Student: The target is a NIPSNAP protein from Burkholderiaceae, and the binder is an antibody Fv.

Target sequence: MIVEMRTYTFQPGKLREWLPYFEKERFPIQQRHLGKLLGYYTADTGELNQVVQLWAYEDFEDRAARRAALWSDPEWLNPAKSTMHMIIKQESKLLLPTAFSPKV

Starting binder: VH: EVQLVQSGAEVKKPGASVKVSCKASGYTFTNFLIHWVRQAPGQGLEWIGGISPASGKAFYRRKFQGRVTMTADTSTSTVYMELSSLRSEDTAVYYCARGSPASPLAFAYWGQGTLVTVSS VL: DVQVTQSPSSLSASVGDRVTITCRSSQSVWELEGKVQLSWYLHKPGKAPQLLIYEASIRASGVPDRFSGSGSGTDFTLTISSLQPEDFATYYCQQQDGLTWTFGQGTKVEIK

Predicted structure:
Amino acid sequence: MIVEMRTYTFQPGKLREWLPYFEKERFPIQQRHLGKLLGYYTADTGELNQVVQLWAYEDFEDRAARRAALWSDPEWLNPAKSTMHMIIKQESKLLLPTAFSPKV
Amino acid sequence: EVQLVQSGAEVKKPGASVKVSCKASGYTFTNFLIHWVRQAPGQGLEWIGGISPASGKAFYRRKFQGRVTMTADTSTSTVYMELSSLRSEDTAVYYCARGSPASPLAFAYWGQGTLVTVSS
Amino acid sequence: DVQVTQSPSSLSASVGDRVTITCRSSQSVWELEGKVQLSWYLHKPGKAPQLLIYEASIRASGVPDRFSGSGSGTDFTLTISSLQPEDFATYYCQQQDGLTWTFGQGTKVEIK
């Protein structure tokens, strides 16, 4: 099992606008294809205007296949529903659980 | 071992329709879009459209809107492209193509091509 | 509609030459999650096209190191650092904008 931590950084003021729209119009598509969502958070301190997502996958091959399916979904690719103009930066970190990590 | 195998060459008269098949194997059919691209003699590559086998939703280049229909049959892992009201300029080799996990939006895998000849 | 123009339309070169092909789009090439939707293909008569480069600069699996891609915005370049006999072919760039894919007109690389 692997965990991907994805961080999006937003333009000032855009995160509040993005959250309800993404939850309604984009997140169901993402959840249909990706692995198990472990959490979806906003940053309260440190670098602000960020969300942090944690996704669990069986392995690297599982992650690659599920992301390919997301990017082959015409609803995900629809430019009229894109929120990319609100996002300044996207970051990804692939994580391996320790022996004492909670089981998921 | 991903394979896209297309139906054989076709000869058609102007005004007829042609239906080309693309049978996919070696992967989960519903995980990738299938695209259609053609090349007329002496011309470059031209994207026609594509289809999601998972949803059956097709999308077409504006030029072909109204003349092309793409369908998918998940029970046979086969995509079809039908082009109607054929003209001599529709004479071309027609390819189906698919992305890969690394490059799902680029055309990493291609069928062998199907020659469609439109002549009076 | 997006227009995609390659330069040159054709060129003659010898084995060992450095070859540069440019691709210009009429508008900035779409970025999906920061990934530039521009690709390069090789095409020989009687064969299916072969993907060389995706996301402007990433080599597809099995593509030799002599092929490289670069660029951003509207202007992109494919470079072949040392031309080999198997590289004489027609090259196409392709952009994606939403659910529309557009090929350039092609660049034919011929043996001198």

Where does the antibody sit?

Tutor: On a largely helical patch and the loop beside it, around target Trp71, Ser72, Pro74 and Leu77. The structures and effects on binding are all computed estimates, not measurements. Numbering runs sequentially along each chain, without an antibody scheme. Each variant is compared with the current lead, initially the starting design.

Student: I'm tempted to drop light-chain L32I/G98L from the panel. Would I miss a better binder?

Tutor: No, it is predicted to bind about the same. Light-chain Leu98 rests against target Leu77 and Pro79, which the glycine only grazes, while light-chain Ile32 keeps target Trp71 but loses Leu77. The antibody also shifts, so gains and losses may cancel. Neither edit is kept.

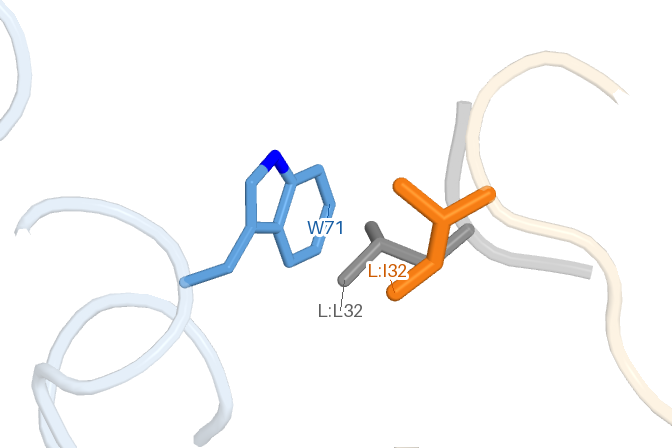
Light-chain L32I beside target Trp71, with the old binder laid onto the new pose, the old side chain gray, the new one orange and the target blue. These views use one predicted model apiece and draw its polar contacts as dashes; the text follows the consensus of the predictions, so the two can differ.

Student: How would you describe the impact of heavy-chain L33F with light-chain E55Y?

Tutor: Strongly negative, by prediction. In the current lead, heavy-chain Leu33 lies against target Ser72, and light-chain Glu55 has no steady partner. An aromatic ring may be too bulky beside that serine, but the variant cannot be placed reliably, and either edit could be responsible.

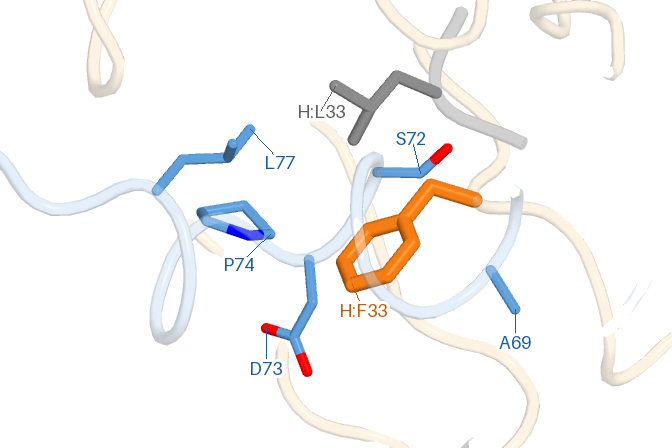
Heavy-chain L33F near target Ala69, Ser72, Pro74 and Leu77.

Student: Does light-chain E55Q/L99I bind more tightly than the current lead?

Tutor: No, predicted binding is weaker. Light-chain Leu99, in CDR-L3, normally meets target Pro74 and Leu77, whereas light-chain Glu55 makes no consistent contact. That makes the leucine edit the likelier cause, though there is no dependable structure to confirm it.

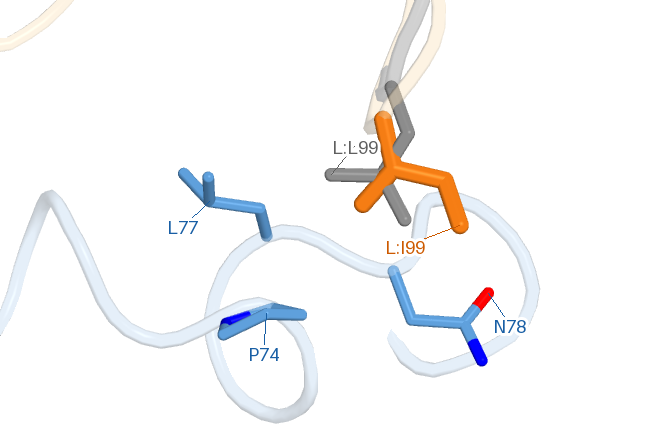
Light-chain L99I near target Pro74, Leu77 and Asn78.

Student: Can I order heavy-chain P101Y/L105R without worrying about losing binding?

Tutor: No, binding is expected to drop. In CDR-H3, heavy-chain Pro101 touches target Ala64, and heavy-chain Leu105 covers target Trp71 and Leu77. Arginine would bring a charge to a hydrophobic patch, and replacing proline could loosen the loop. Both are inferences, since the variant's placement is uncertain.

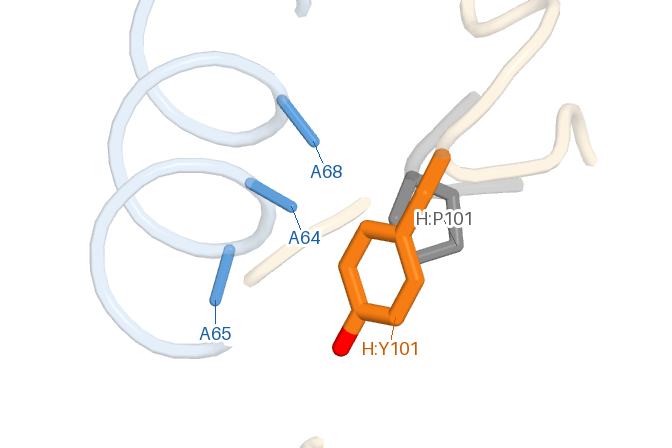
Heavy-chain P101Y near target Ala64, Ala65 and Ala68.

Student: Does light-chain L99A do anything to binding at all?

Tutor: Yes, it greatly weakens predicted binding, and no clear binding arrangement remains. Alanine's methyl group is probably too short to reach across target Pro74 and Leu77 as leucine does. This is a single edit, so the loss belongs to that position.

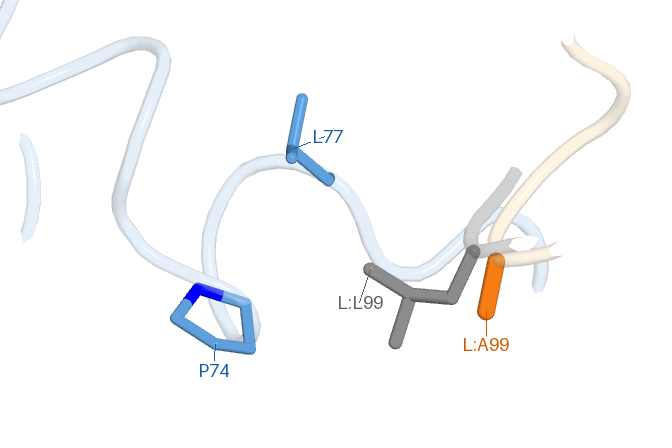
Light-chain L99A, laid onto the earlier design's pose, beside target Pro74 and Leu77.

Student: Imagine a version differing from the current lead only by heavy-chain L33G/S52Q. How would its affinity compare?

Tutor: Its computed affinity is lower. Heavy-chain Gly33 hardly reaches target Ser72, where the leucine sits snugly. Heavy-chain Gln52 keeps the serine's contact with target Pro74 and adds Asp73. Elsewhere, heavy-chain Asn31 loses its backbone hydrogen bond to target Ser72, and heavy-chain Leu105 leaves target Trp71. The added contacts apparently fail to compensate.

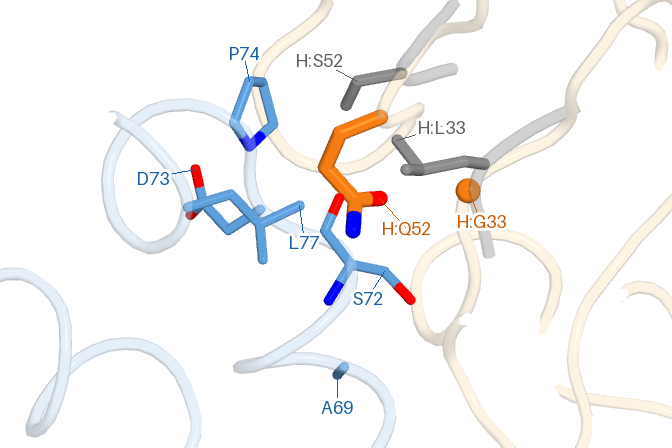
Heavy-chain L33G/S52Q around target Ser72, Asp73 and Pro74.

Student: Would dropping heavy-chain S52D mean missing a better binder?

Tutor: No, drop it; predicted binding declines. This CDR-H2 residue still touches target Pro74, but now puts a negative charge near target Asp73, so repulsion is a plausible cause. The backbone hydrogen bond to target Ser72 also goes. Heavy-chain Lys57 trades target Pro74 for a salt bridge with target Glu75, without rescuing the variant.

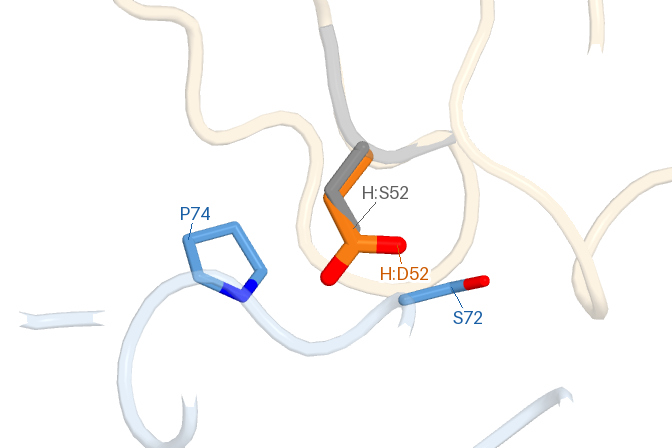
Heavy-chain S52D beside target Ser72 and Pro74.

Student: What is the impact of heavy-chain A58T?

Tutor: Most likely negligible, going by the prediction. Neither alanine nor threonine at this CDR-H2 position holds a contact with the target, so the current lead stays.

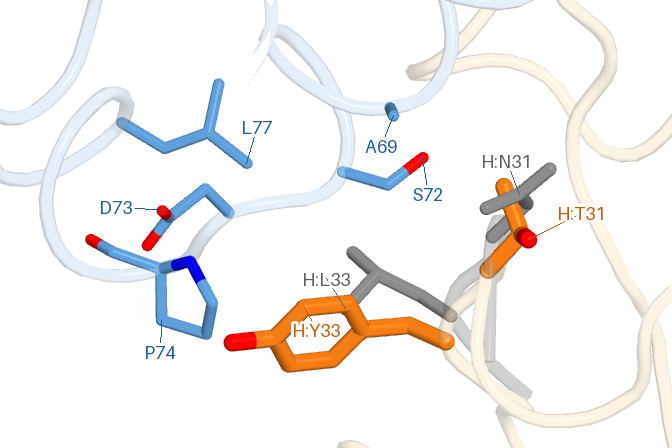
Heavy-chain A58T, with no target residue close enough to draw.

Student: Does heavy-chain N31T/L33Y bind the target more tightly?

Tutor: No, modelled binding is far weaker. Both original CDR-H1 residues engage target Ser72, the asparagine through a backbone hydrogen bond and the leucine through packing. The new contacts cannot be trusted. Both variants with a ring at heavy-chain position 33 fare very badly, which suggests crowding, although each carries another edit.

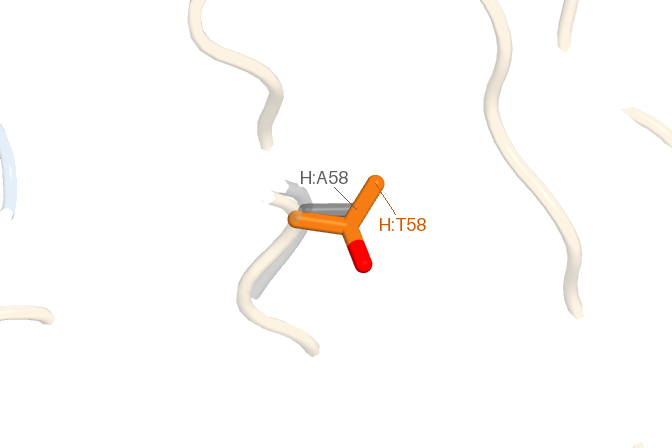
Heavy-chain A58T, with no target residue close enough to draw.

Student: Can I order light-chain L99I alone without losing binding?

Tutor: No, a large drop is predicted, with no reliable placement on the target. Isoleucine is as large and hydrophobic as leucine but branches closer to the backbone. Together with the alanine result, this suggests that target Pro74 and Leu77 need leucine's particular shape and reach. The contacts don't explain why the loss is smaller alongside light-chain E55Q.

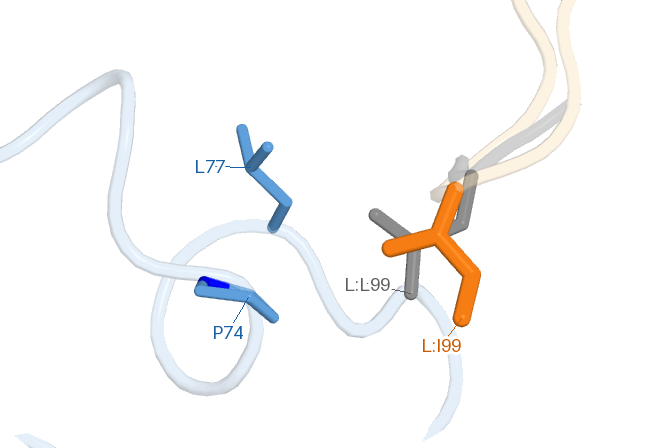
Light-chain L99I beside target Pro74 and Leu77.

Student: Does heavy-chain S100L do anything to binding?

Tutor: Not really, it is predicted to be neutral. Neither side chain at this CDR-H3 position steadily touches the target. Elsewhere, heavy-chain Phe59 gains target Pro74, heavy-chain Lys57 moves to target Glu75, and heavy-chain Leu105 loses target Trp71. The starting design remains the current lead.

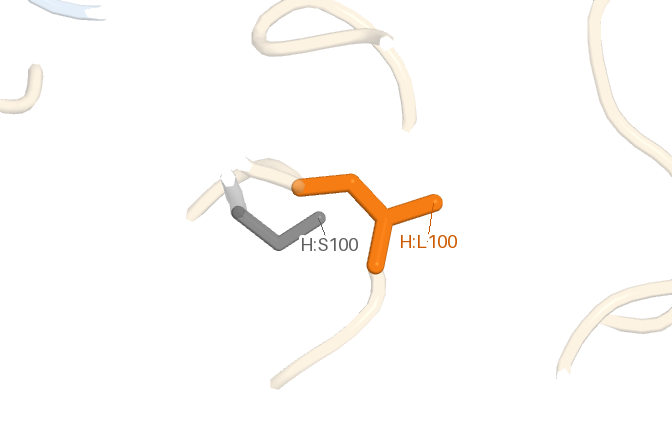
Heavy-chain S100L, with no target residue near enough to show.

Student: Suppose only heavy-chain F59H and light-chain L32V differ. How would affinity compare?

Tutor: It is expected to be lower. Heavy-chain His59 settles against target Pro74, which the phenylalanine only brushes, while heavy-chain Lys57 loses that contact. Light-chain Val32 retains target Trp71 but falls short of Leu77. The shorter side chain may be costly, but isoleucine loses the same contact in a neutral variant, so that loss alone doesn't settle it.

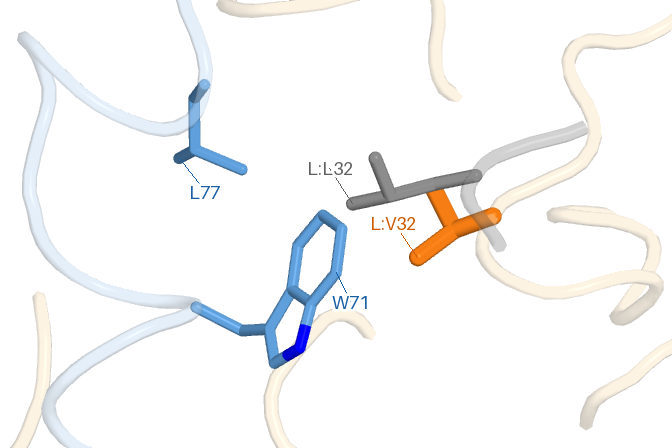
Light-chain L32V beside target Trp71 and Leu77.

Student: If I drop light-chain K35R/G98L, do I miss a better binder?

Tutor: Yes, keep it; it is predicted to bind better and becomes the current lead. Light-chain Leu98 lies against target Asn78 and Pro79, where glycine offers little, and light-chain Leu32 gains target Pro79 too. Light-chain Arg35 stays on target Trp71 as the lysine does, although it nears the like charge of target Arg67. Fuller coverage of the loop plausibly helps, but neither edit appears alone, so the credit goes to the pair.

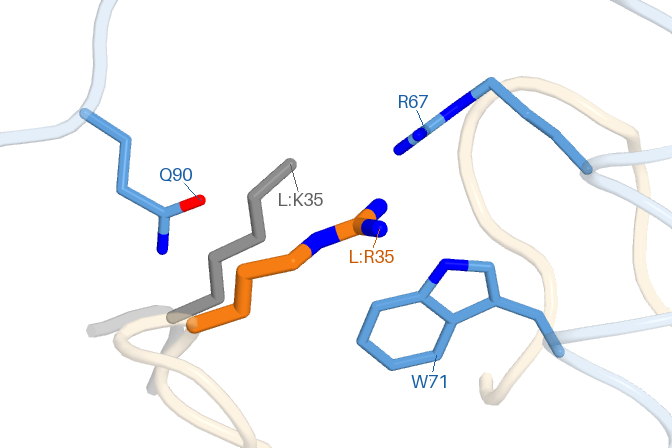
Light-chain K35R near target Arg67, Trp71 and Gln90, with the old binder laid onto the new pose.

Student: How would you describe adding heavy-chain F32M and light-chain S28G?

Tutor: The predicted effect is negligible. Heavy-chain Met32 only skims target Ala68 and Ser72, whereas the phenylalanine rests on Ala68. Light-chain Gly28 gives up a faint touch on target Met84. Some packing on the target loop also goes, while heavy-chain Phe59 gains target Pro74. These edits are not carried forward.

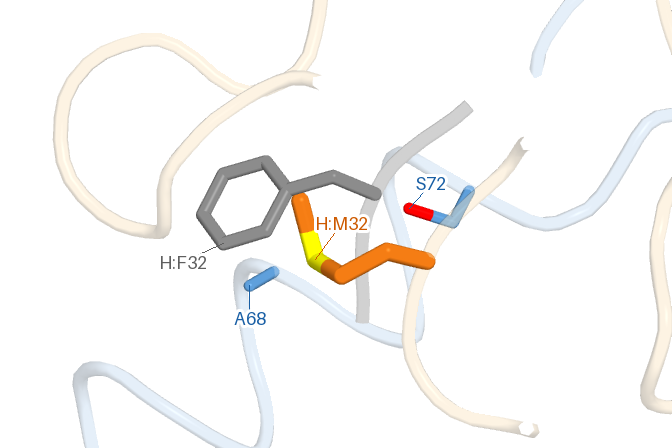
Heavy-chain F32M beside target Ala68 and Ser72.

Student: Does heavy-chain S52T/L105G bind more tightly than the current lead?

Tutor: No, computed binding is much weaker. Heavy-chain Thr52 preserves the contact with target Pro74, but heavy-chain Gly105 has no side chain to cover target Trp71 and Leu77. The antibody shifts, heavy-chain Pro104 slides from target Trp71 to Ala68, and the hydrogen bond to target Ser72 is lost. Removing the leucine is the likelier cause, though it is not isolated.

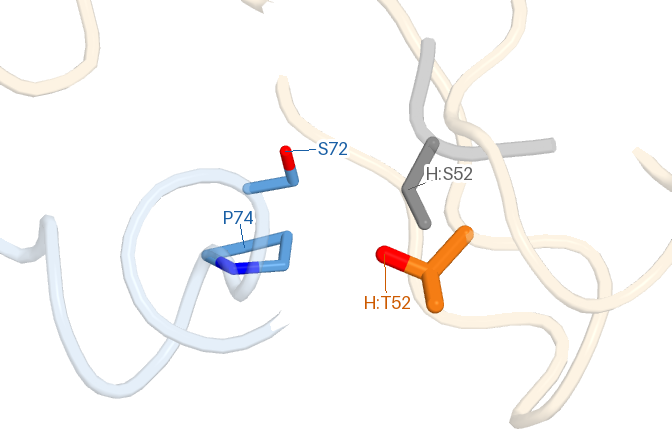
Heavy-chain S52T beside target Ser72 and Pro74.

Student: Can I order light-chain W30M without worrying about binding?

Tutor: Yes, binding is expected to hold steady. This CDR-L1 tryptophan spans target Pro79 and Met84. Methionine keeps the proline, and light-chain Glu31 picks up target Met84, so the large ring seems dispensable. With no gain, the current lead keeps tryptophan.

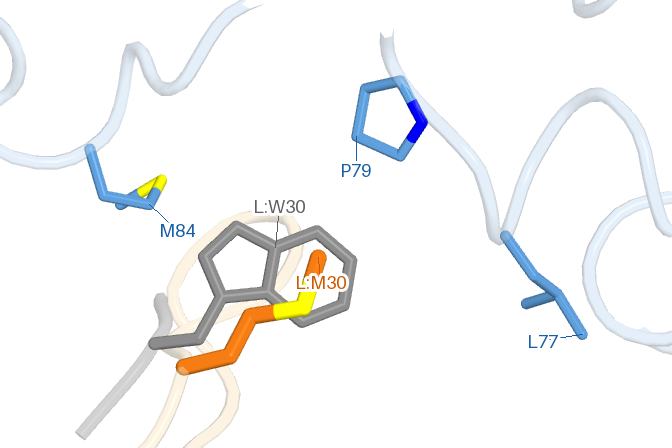
Light-chain W30M near target Leu77, Pro79 and Met84.

Student: Does heavy-chain L105F with light-chain E33L affect binding at all?

Tutor: Yes, it sharply weakens predicted binding. In the current lead, light-chain Glu33 forms a salt bridge with target Arg26, lies against target Trp71 and Trp76, and makes a backbone hydrogen bond to target Gln90. Leucine cannot supply that charge, and phenylalanine may fit poorly where heavy-chain Leu105 meets target Trp71 and Leu77. Without a trustworthy structure, either explanation remains possible.

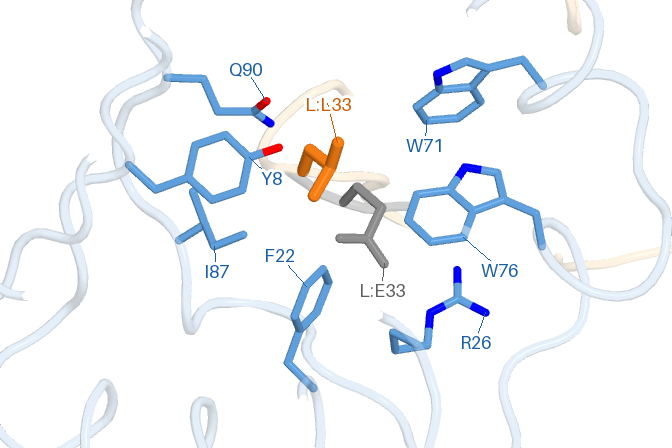
Light-chain E33L, laid onto the earlier design's pose, among target Arg26, Trp71, Trp76 and Gln90.

Student: Imagine the current lead with only heavy-chain N31L added. How would its affinity compare?

Tutor: Its predicted affinity is higher, and the edit is kept. Heavy-chain Leu31 retains the backbone hydrogen bond to target Ser72 and adds packing against target Ala65 and Ala69. Those alanines lie one helical turn apart, forming a small nonpolar surface that probably suits leucine better than a polar amide.

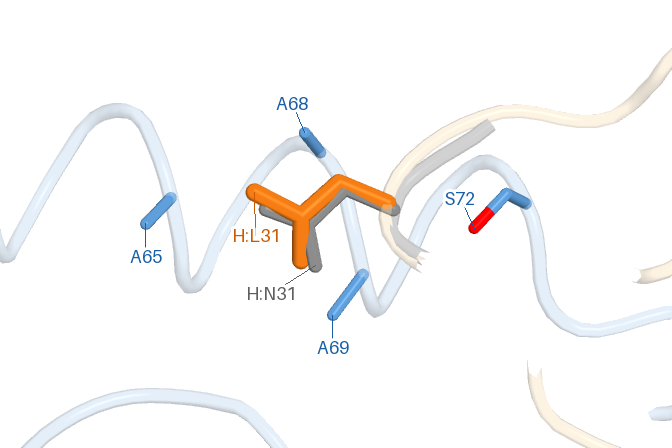
Heavy-chain N31L beside target Ala65, Ala68, Ala69 and Ser72.

Student: Which design comes out best overall?

Tutor: The one with heavy-chain N31L and light-chain K35R/G98L. It is predicted to bind far better than the start, with moderate confidence in its modelled interface.

Final binder: VH: EVQLVQSGAEVKKPGASVKVSCKASGYTFTLFLIHWVRQAPGQGLEWIGGISPASGKAFYRRKFQGRVTMTADTSTSTVYMELSSLRSEDTAVYYCARGSPASPLAFAYWGQGTLVTVSS VL: DVQVTQSPSSLSASVGDRVTITCRSSQSVWELEGRVQLSWYLHKPGKAPQLLIYEASIRASGVPDRFSGSGSGTDFTLTISSLQPEDFATYYCQQQDLLTWTFGQGTKVEIK

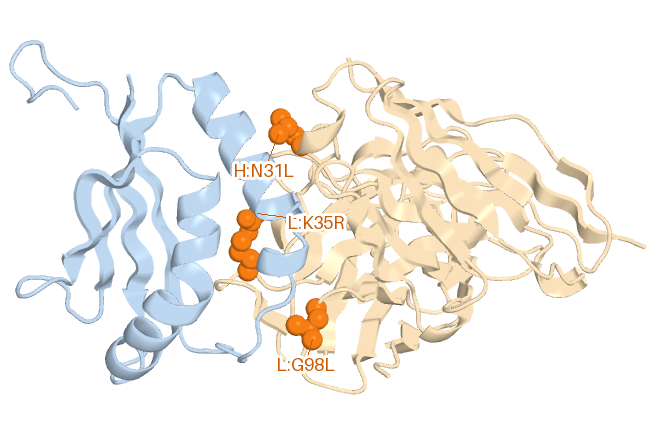
The whole final complex, with the target pale blue, the binder pale orange and the side chains that differ from the start as orange spheres.

Student: So what does this target want from a binder?

Tutor: The predictions favor closely fitted nonpolar side chains around target Trp71, Pro74 and Leu77. Light-chain Leu99 has the clearest support, while paired edits point to heavy-chain Leu105 and, less firmly, light-chain Leu32. At the edges, they favor heavy-chain Leu31 on the helix alanines, and light-chain Leu98 on the target loop in combination with light-chain Arg35. Light-chain Glu33 seems worth keeping opposite target Arg26.

They argue against shortening or rebranching light-chain Leu99, and against replacing heavy-chain Ser52 with an acid beside target Asp73. More tentatively, avoid rings or glycine at heavy-chain position 33, and arginine, glycine or phenylalanine at heavy-chain position 105.